Side-chain changes in a minibinder against an Asp23/Gls24 family protein

The site on the Asp23/Gls24 family envelope stress response protein from Eubacteriales posed a mixed chemical problem. Its aliphatic and aromatic side chains lay among polar backbone groups, which are costly to remove from water. Every structure and binding effect described here was computed, and none was measured.

Target sequence: MGGSKMSATIQNEMGKIVYSDDYIATIVGCAATECYGVVGMAVAKASDGLWNAIKKENLKKGVRISVDESHRLKIDLNVVVEYGISIYAAASSIIETIRYKVESATGLSVKEVNIIVSGIRVQD

Starting binder, 86 residues: SREAYFEAILRSLIEAFNESLAGRIKSVRLPSKPGGKEKEAPYDPKDPVKNEMFLLALVVLQRGDEKARERLERLLRERFGEEFLQ

This is the structural model for those sequences.
Amino acid sequence: MGGSKMSATIQNEMGKIVYSDDYIATIVGCAATECYGVVGMAVAKASDGLWNAIKKENLKKGVRISVDESHRLKIDLNVVVEYGISIYAAASSIIETIRYKVESATGLSVKEVNIIVSGIRVQD
Amino acid sequence: SREAYFEAILRSLIEAFNESLAGRIKSVRLPSKPGGKEKEAPYDPKDPVKNEMFLLALVVLQRGDEKARERLERLLRERFGEEFLQ
């Protein structure tokens, strides 16, 4: 628990805008669940591959935001996917959607989006 | 034990697939049994067989699904040799 948390910041003609991690994570979580083959978000457990489904009102909990010295974003998210999809195609679509929506809403540059498939839903 | 070895394979497959989605690796190294040699193979997330192996590994790990396990073991033996999981 050391050190100050670095916040996403952008300068514009009116001054300095600081974006909370929660705000950005909410955009990301909502965007991800709109993508085909994504069943929901997961809270990553310490153990490999285990997950708990996140309720829609708390989608941001499956998202981690990091900010570098240039105020570019690194976004990591844990998703639950439907069995039988192409995960690469789904991940590519999620990355494109997240990049577009975050950059459009904030003006910040997204450096990296990492998709971690943490769970799978199998129809009985 | 054999179960611990199989679980290590499951976790290696899952980790390798997620790393390959990020573009950080292009091959997987599967753990060896005592006295055996590690197996390495190309691991392209666009390959439908690799996609299926990943999904099966998650199902086995999450639920202990026996049918998924049997299918995954068949795929592993077909790709790494009949003796791989003996």

The binder met the site with two helices and the loop between them. Each round modified the best design so far, the incumbent, and was compared with it.

Round 1. P34R was predicted to be beneficial and was carried forward. Neither proline nor arginine at this binder loop position kept a steady contact with the target, so the contacts did not explain the gain.

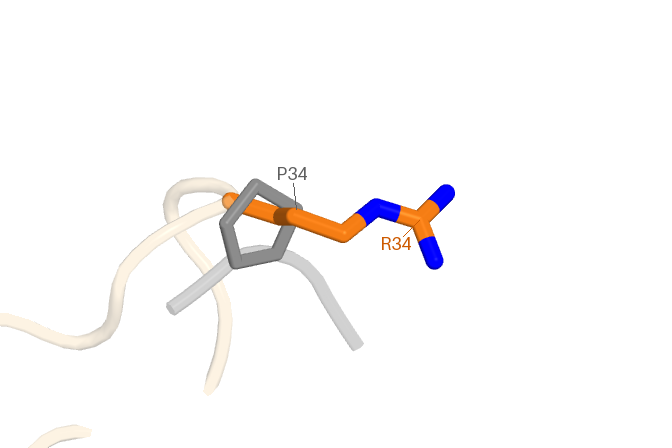
P34R, with the old side chain gray and the new one orange; target residues, blue in close-ups, are too distant to appear here. These views use one predicted model apiece and draw its polar contacts as dashes; only those that persist from model to model count as bonds in the text.

Round 2. N18I+K46L was predicted to be strongly deleterious. In the incumbent, Asn18 of helix 1 rested against target Ile116 and hydrogen-bonded to the Val117 backbone, while the binder's loop residue Lys46 lay against target Tyr88. The variant could not be placed reliably on the target, and this round did not separate the two changes.

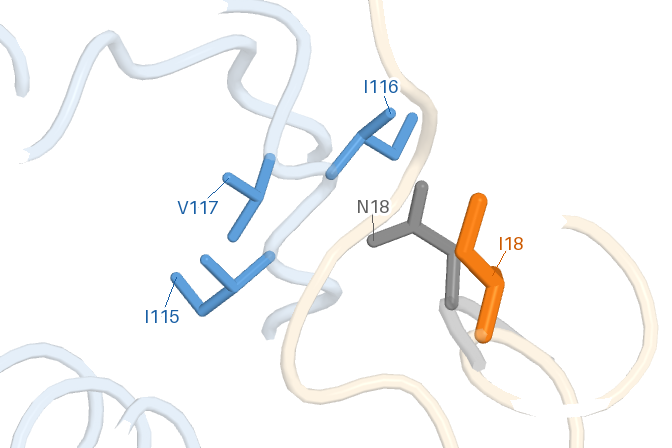
N18I overlaid on the earlier pose, with target Ile115, Ile116 and Val117.

Round 3. For L58R, in helix 2, the prediction was strongly deleterious. The leucine had packed against target Ile120, and no dependable binding mode emerged with arginine. A long, charged side chain probably suited this nonpolar contact poorly.

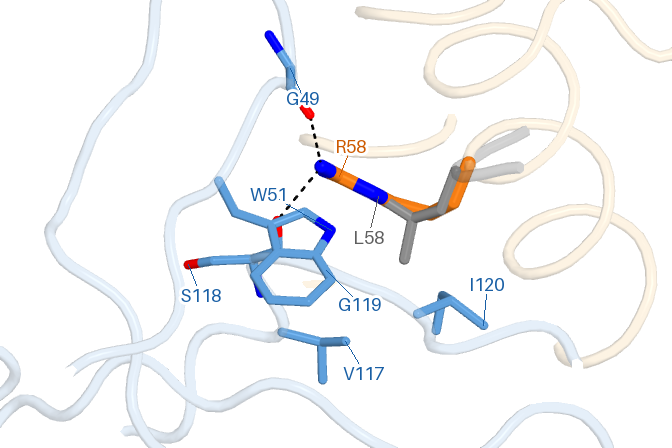
L58R beside target Trp51, Val117 and Ile120.

Round 4. L21E, in helix 1, had a strongly deleterious predicted effect. Leucine had covered target Ile87 and Tyr88, whereas glutamate left the binder's placement uncertain. The likely cost was burying a carboxylate against hydrophobic side chains.

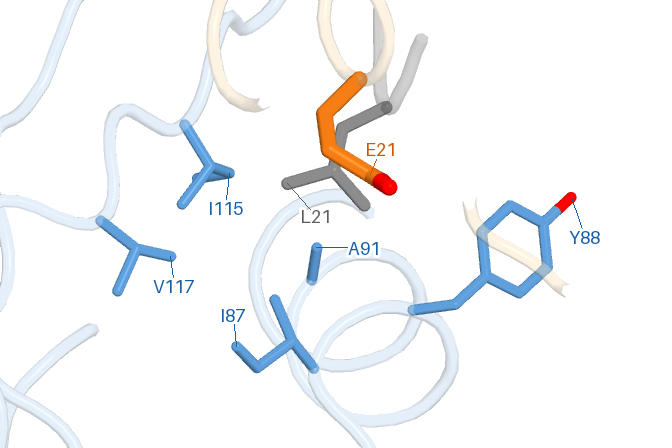
L21E with target Ile87, Tyr88 and Ala91.

Round 5. N18D was predicted to be strongly deleterious, and the complex could not be modelled with confidence. Aspartate resembles asparagine in shape but is charged and lacks its hydrogen-bond donor. This suggested that the bond to the target's Val117 backbone depended on the amide.

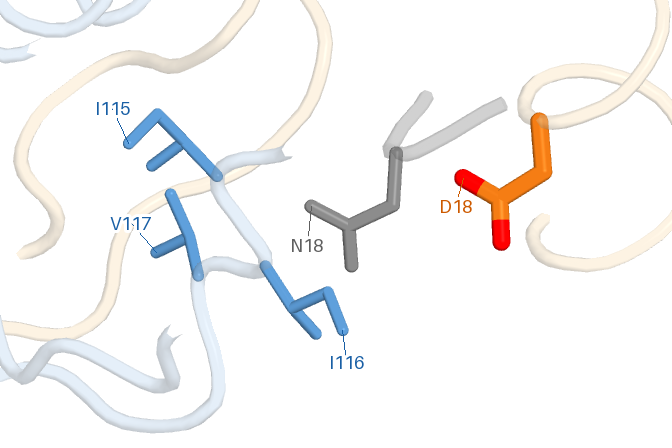
N18D superimposed on the earlier pose, near target Ile116 and Val117.

Round 6. The predicted effect of L21F was strongly deleterious. No reliable arrangement replaced the leucine's packing against target Ile87 and Tyr88. Since phenylalanine is also nonpolar, this position appeared to select for size and shape as well as hydrophobicity.

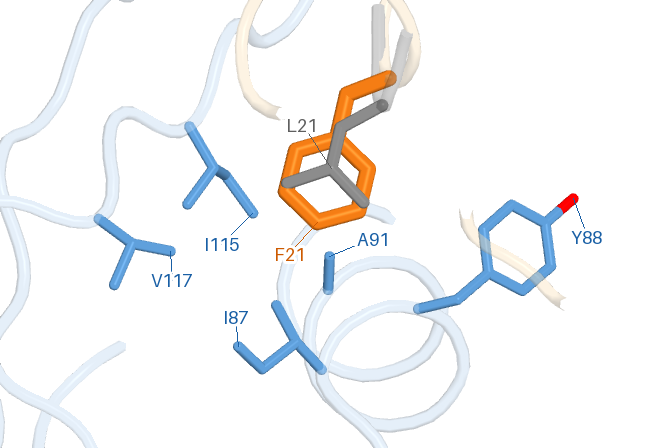
L21F among target Ile87, Tyr88, Ala91 and Ile115.

Round 7. L61M+Q62L, in helix 2, was predicted to be strongly deleterious. Binder Leu61 had touched target Gly49, while binder Gln62 had lain against target Trp51 and Gly119 and hydrogen-bonded to the Ile120 backbone. The variant's position was unresolved. Losing that bond was a plausible cause, although neither change was isolated.

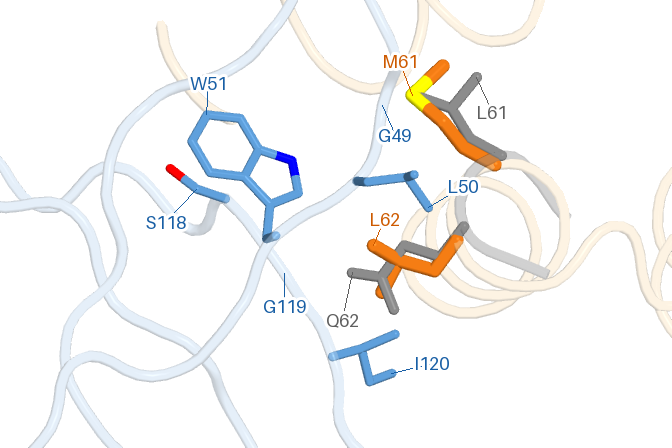
L61M+Q62L overlaid on the earlier pose, with target Gly49, Trp51, Gly119 and Ile120.

Round 8. K46L alone was predicted to be strongly deleterious, enough that it could have accounted for round 2. Leucine still met target Tyr88, as lysine had, so the contacts offered no explanation. Lysine's reach or positive charge may have mattered beside the aromatic ring.

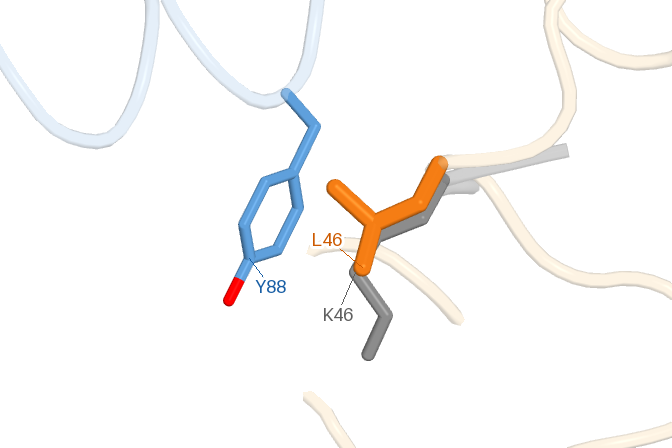
K46L next to target Tyr88.

Round 9. L55I, in helix 2, was predicted to be neutral and was not retained. Isoleucine kept leucine's contacts with target Tyr83 and Ile87 but lost Gly84 and Ile120. Binder Val59 also lost target Ile120, while binder Leu58 gained target Gly119, perhaps in partial compensation.

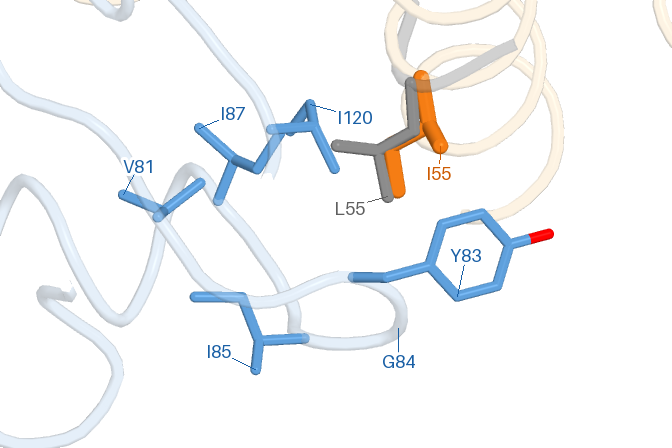
L55I with target Tyr83, Gly84, Ile87 and Ile120.

Round 10. The prediction for A22L, in helix 1, was neutral, and the incumbent stood. Alanine had only grazed target Asn114, whereas leucine packed against it. Binder Asn51 meanwhile lost its packing with target Ile87, which may have offset any gain.

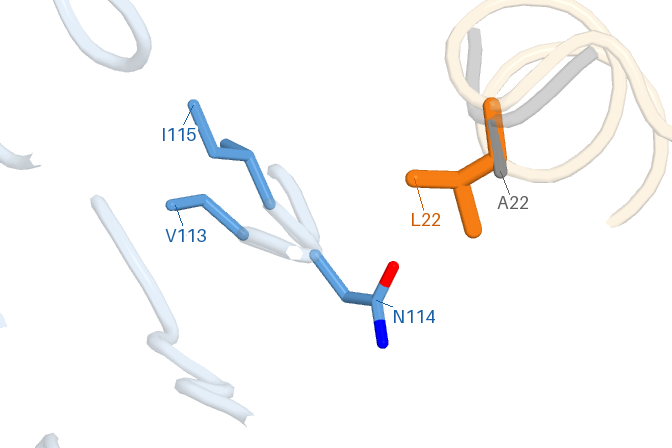
A22L beside target Val113, Asn114 and Ile115.

Round 11. N51D+F54Y, in helix 2, had a strongly deleterious predicted effect and gave no trustworthy complex. Binder Asn51 had touched target Ile87 and hydrogen-bonded to the backbone of Ile85 and Ile87, while binder Phe54 had covered target Ile87 and Val117. Either the new charge beside the backbone or the new hydroxyl in a nonpolar patch could have been responsible.

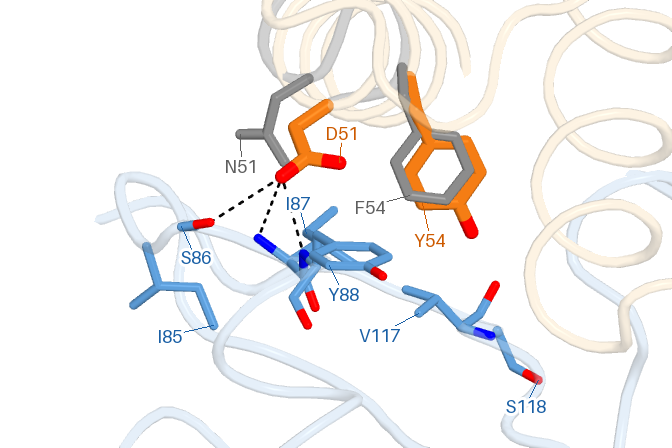
N51D+F54Y with target Ile85, Ile87 and Val117.

Round 12. F54E was predicted to be strongly deleterious. With a carboxylate replacing the ring that had met target Ile87 and Val117, the binder had no well-defined placement. As in round 4, charge was probably costly on this hydrophobic surface.

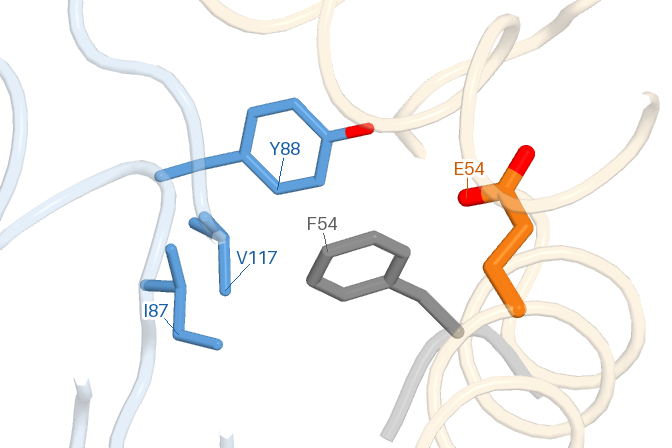
F54E near target Ile87, Tyr88 and Val117.

Round 13. L61H was neutral in the prediction and was not adopted. Histidine gave up leucine's contact with target Gly49 and formed no lasting replacement, implying that this contact contributed little.

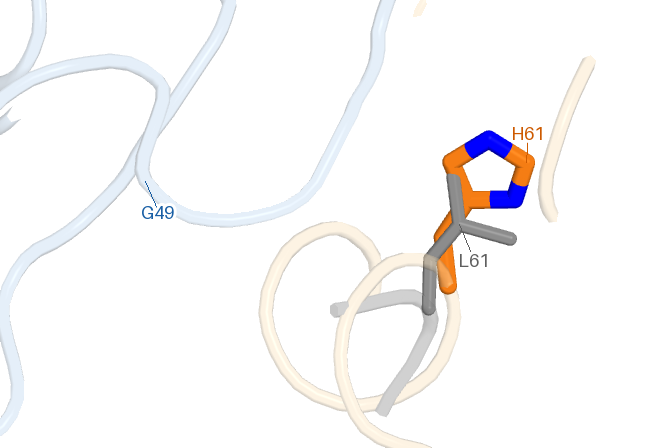
L61H with target Gly49.

Round 14. F54L was predicted to be neutral, so phenylalanine stayed. Leucine preserved the contacts with target Ile87 and Val117, and binder Leu58 gained one with target Gly119. Position 54 therefore seemed to need nonpolar bulk, with or without an aromatic ring.

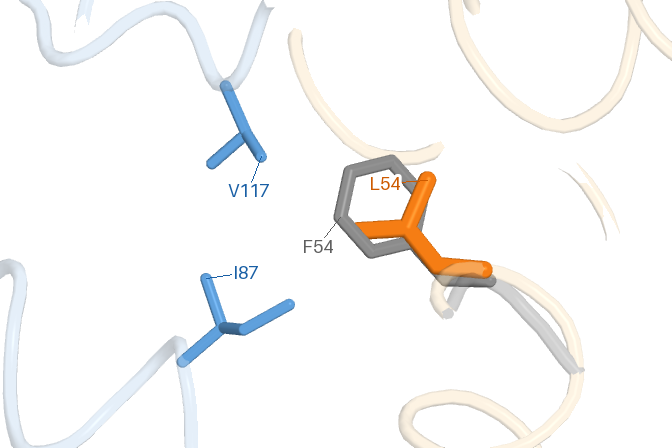
F54L beside target Ile87 and Val117.

Round 15. A strongly deleterious effect was predicted for K46W. Lysine had rested on target Tyr88, but tryptophan yielded no reliable binding geometry. Together with round 8, this suggested that a hydrophobic side chain could not stand in for a flexible, cationic one here.

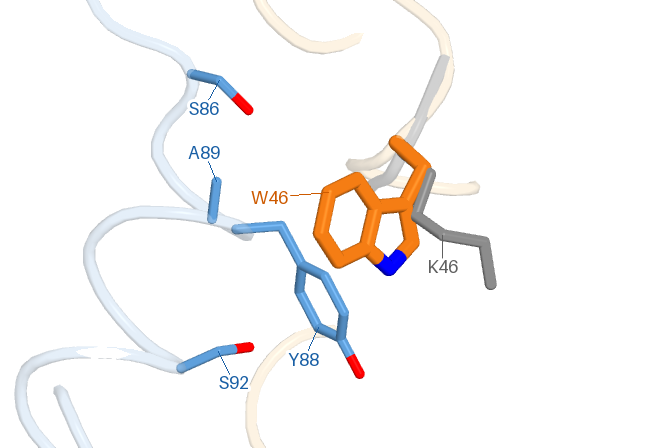
K46W with target Ser86, Tyr88, Ala89 and Ser92.

Round 16. N18E was predicted to be deleterious, though less severely than N18D. Glutamate only brushed target Ile116 and Val117 and lacked asparagine's backbone hydrogen bond. Binder Asn51 also lost its packing with target Ile87, and binder Gln62 its bond to the target's Ile120 backbone. Both acidic variants pointed to a preference for the neutral amide.

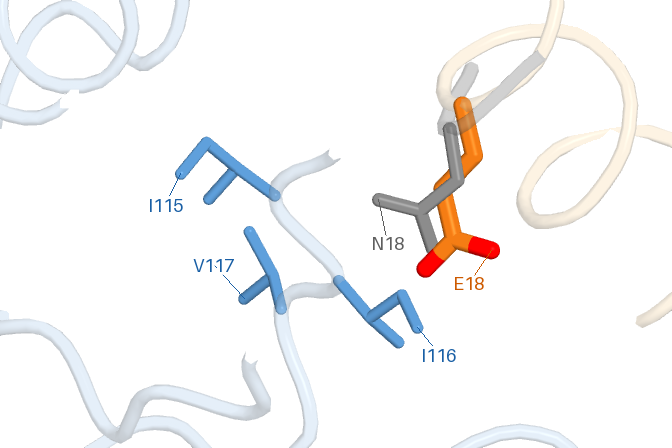
N18E alongside target Ile115, Ile116 and Val117.

Round 17. S20A+K46R was predicted to be beneficial, and both changes entered the incumbent. Position 20, in helix 1, had no persistent target contact before or after. Arg46 kept the contact with target Tyr88, and binder Arg63 gained a salt bridge to target Asp124. The result was consistent with a preference for a cation at position 46, but alanine could also have stabilized the helix, and neither change was tested alone.

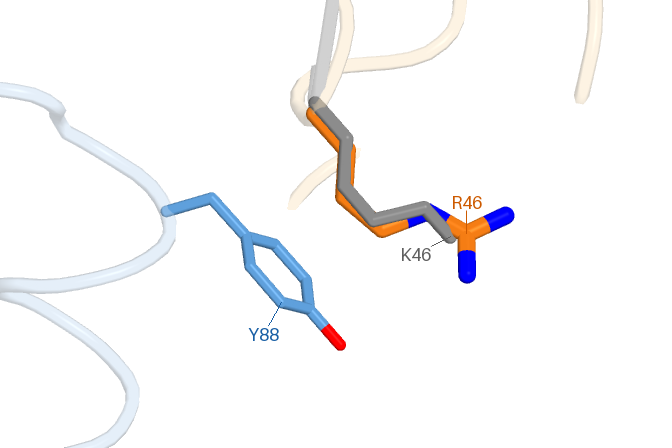
K46R beside target Tyr88.

Round 18. L55Q had a beneficial predicted effect and was kept. Glutamine maintained packing against target Tyr83, Ile87 and Ile120 and added hydrogen bonds to the backbone of Gly84 and Ile85, although binder Val59 lost contact with target Ile120. The amide probably satisfied polar groups in the target loop that neither leucine nor isoleucine could bond with.

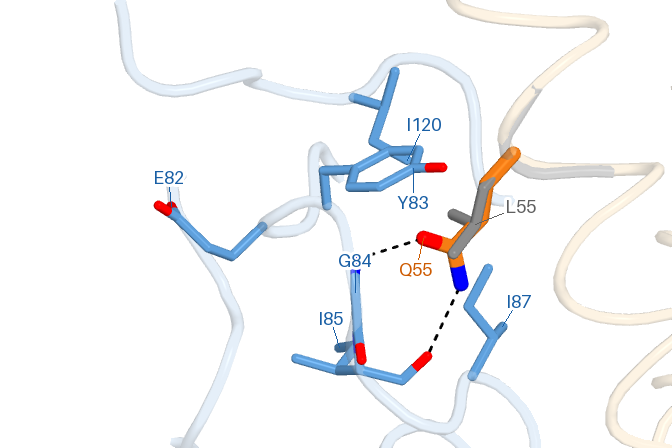
L55Q with target Tyr83, Gly84, Ile85, Ile87 and Ile120.

The best design overall carried S20A+P34R+K46R+L55Q, a combination predicted to be strongly beneficial relative to the start, and its interface was modelled with confidence.

Final sequence: SREAYFEAILRSLIEAFNEALAGRIKSVRLPSKRGGKEKEAPYDPRDPVKNEMFQLALVVLQRGDEKARERLERLLRERFGEEFLQ

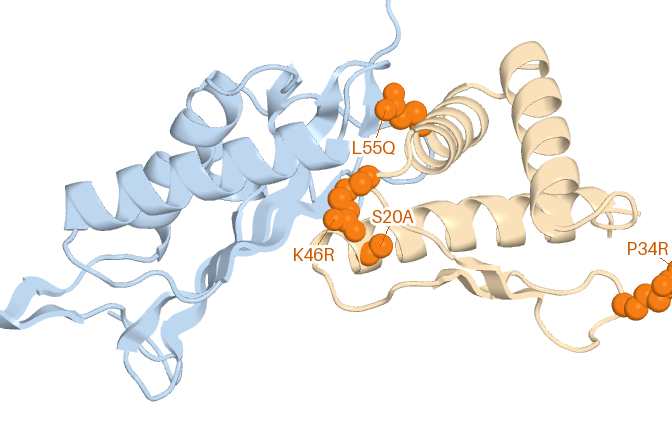
The final complex, with the target pale blue, the binder pale orange and the side chains changed from the start as orange spheres.

The predictions favored a nonpolar core over target Ile87, Tyr88, Val117 and Ile120, supplied by binder Phe17, Leu21, Phe54 and Leu58, of which Phe17 was never varied. Position 21 preferred leucine to the larger phenylalanine, whereas position 54 accepted either. Around this core, the favored design used amide side chains to bond to the target backbone: Asn18 to Val117, Asn51 to Ile85 and Ile87, Gln55 to Gly84 and Ile85, and Gln62 to Ile120. Single changes supported this preference at positions 18 and 55, while 51 and 62 were altered only in pairs.

The predictions also favored lysine or arginine at binder position 46, against target Tyr88, and were indifferent to the single changes tried at 22 and 61. They argued against acids at binder positions 18, 21 and 54, arginine at 58, and leucine or tryptophan at 46. Overall, they favored fitted hydrophobic side chains over the target's aliphatic surface and neutral amides wherever its backbone was within reach.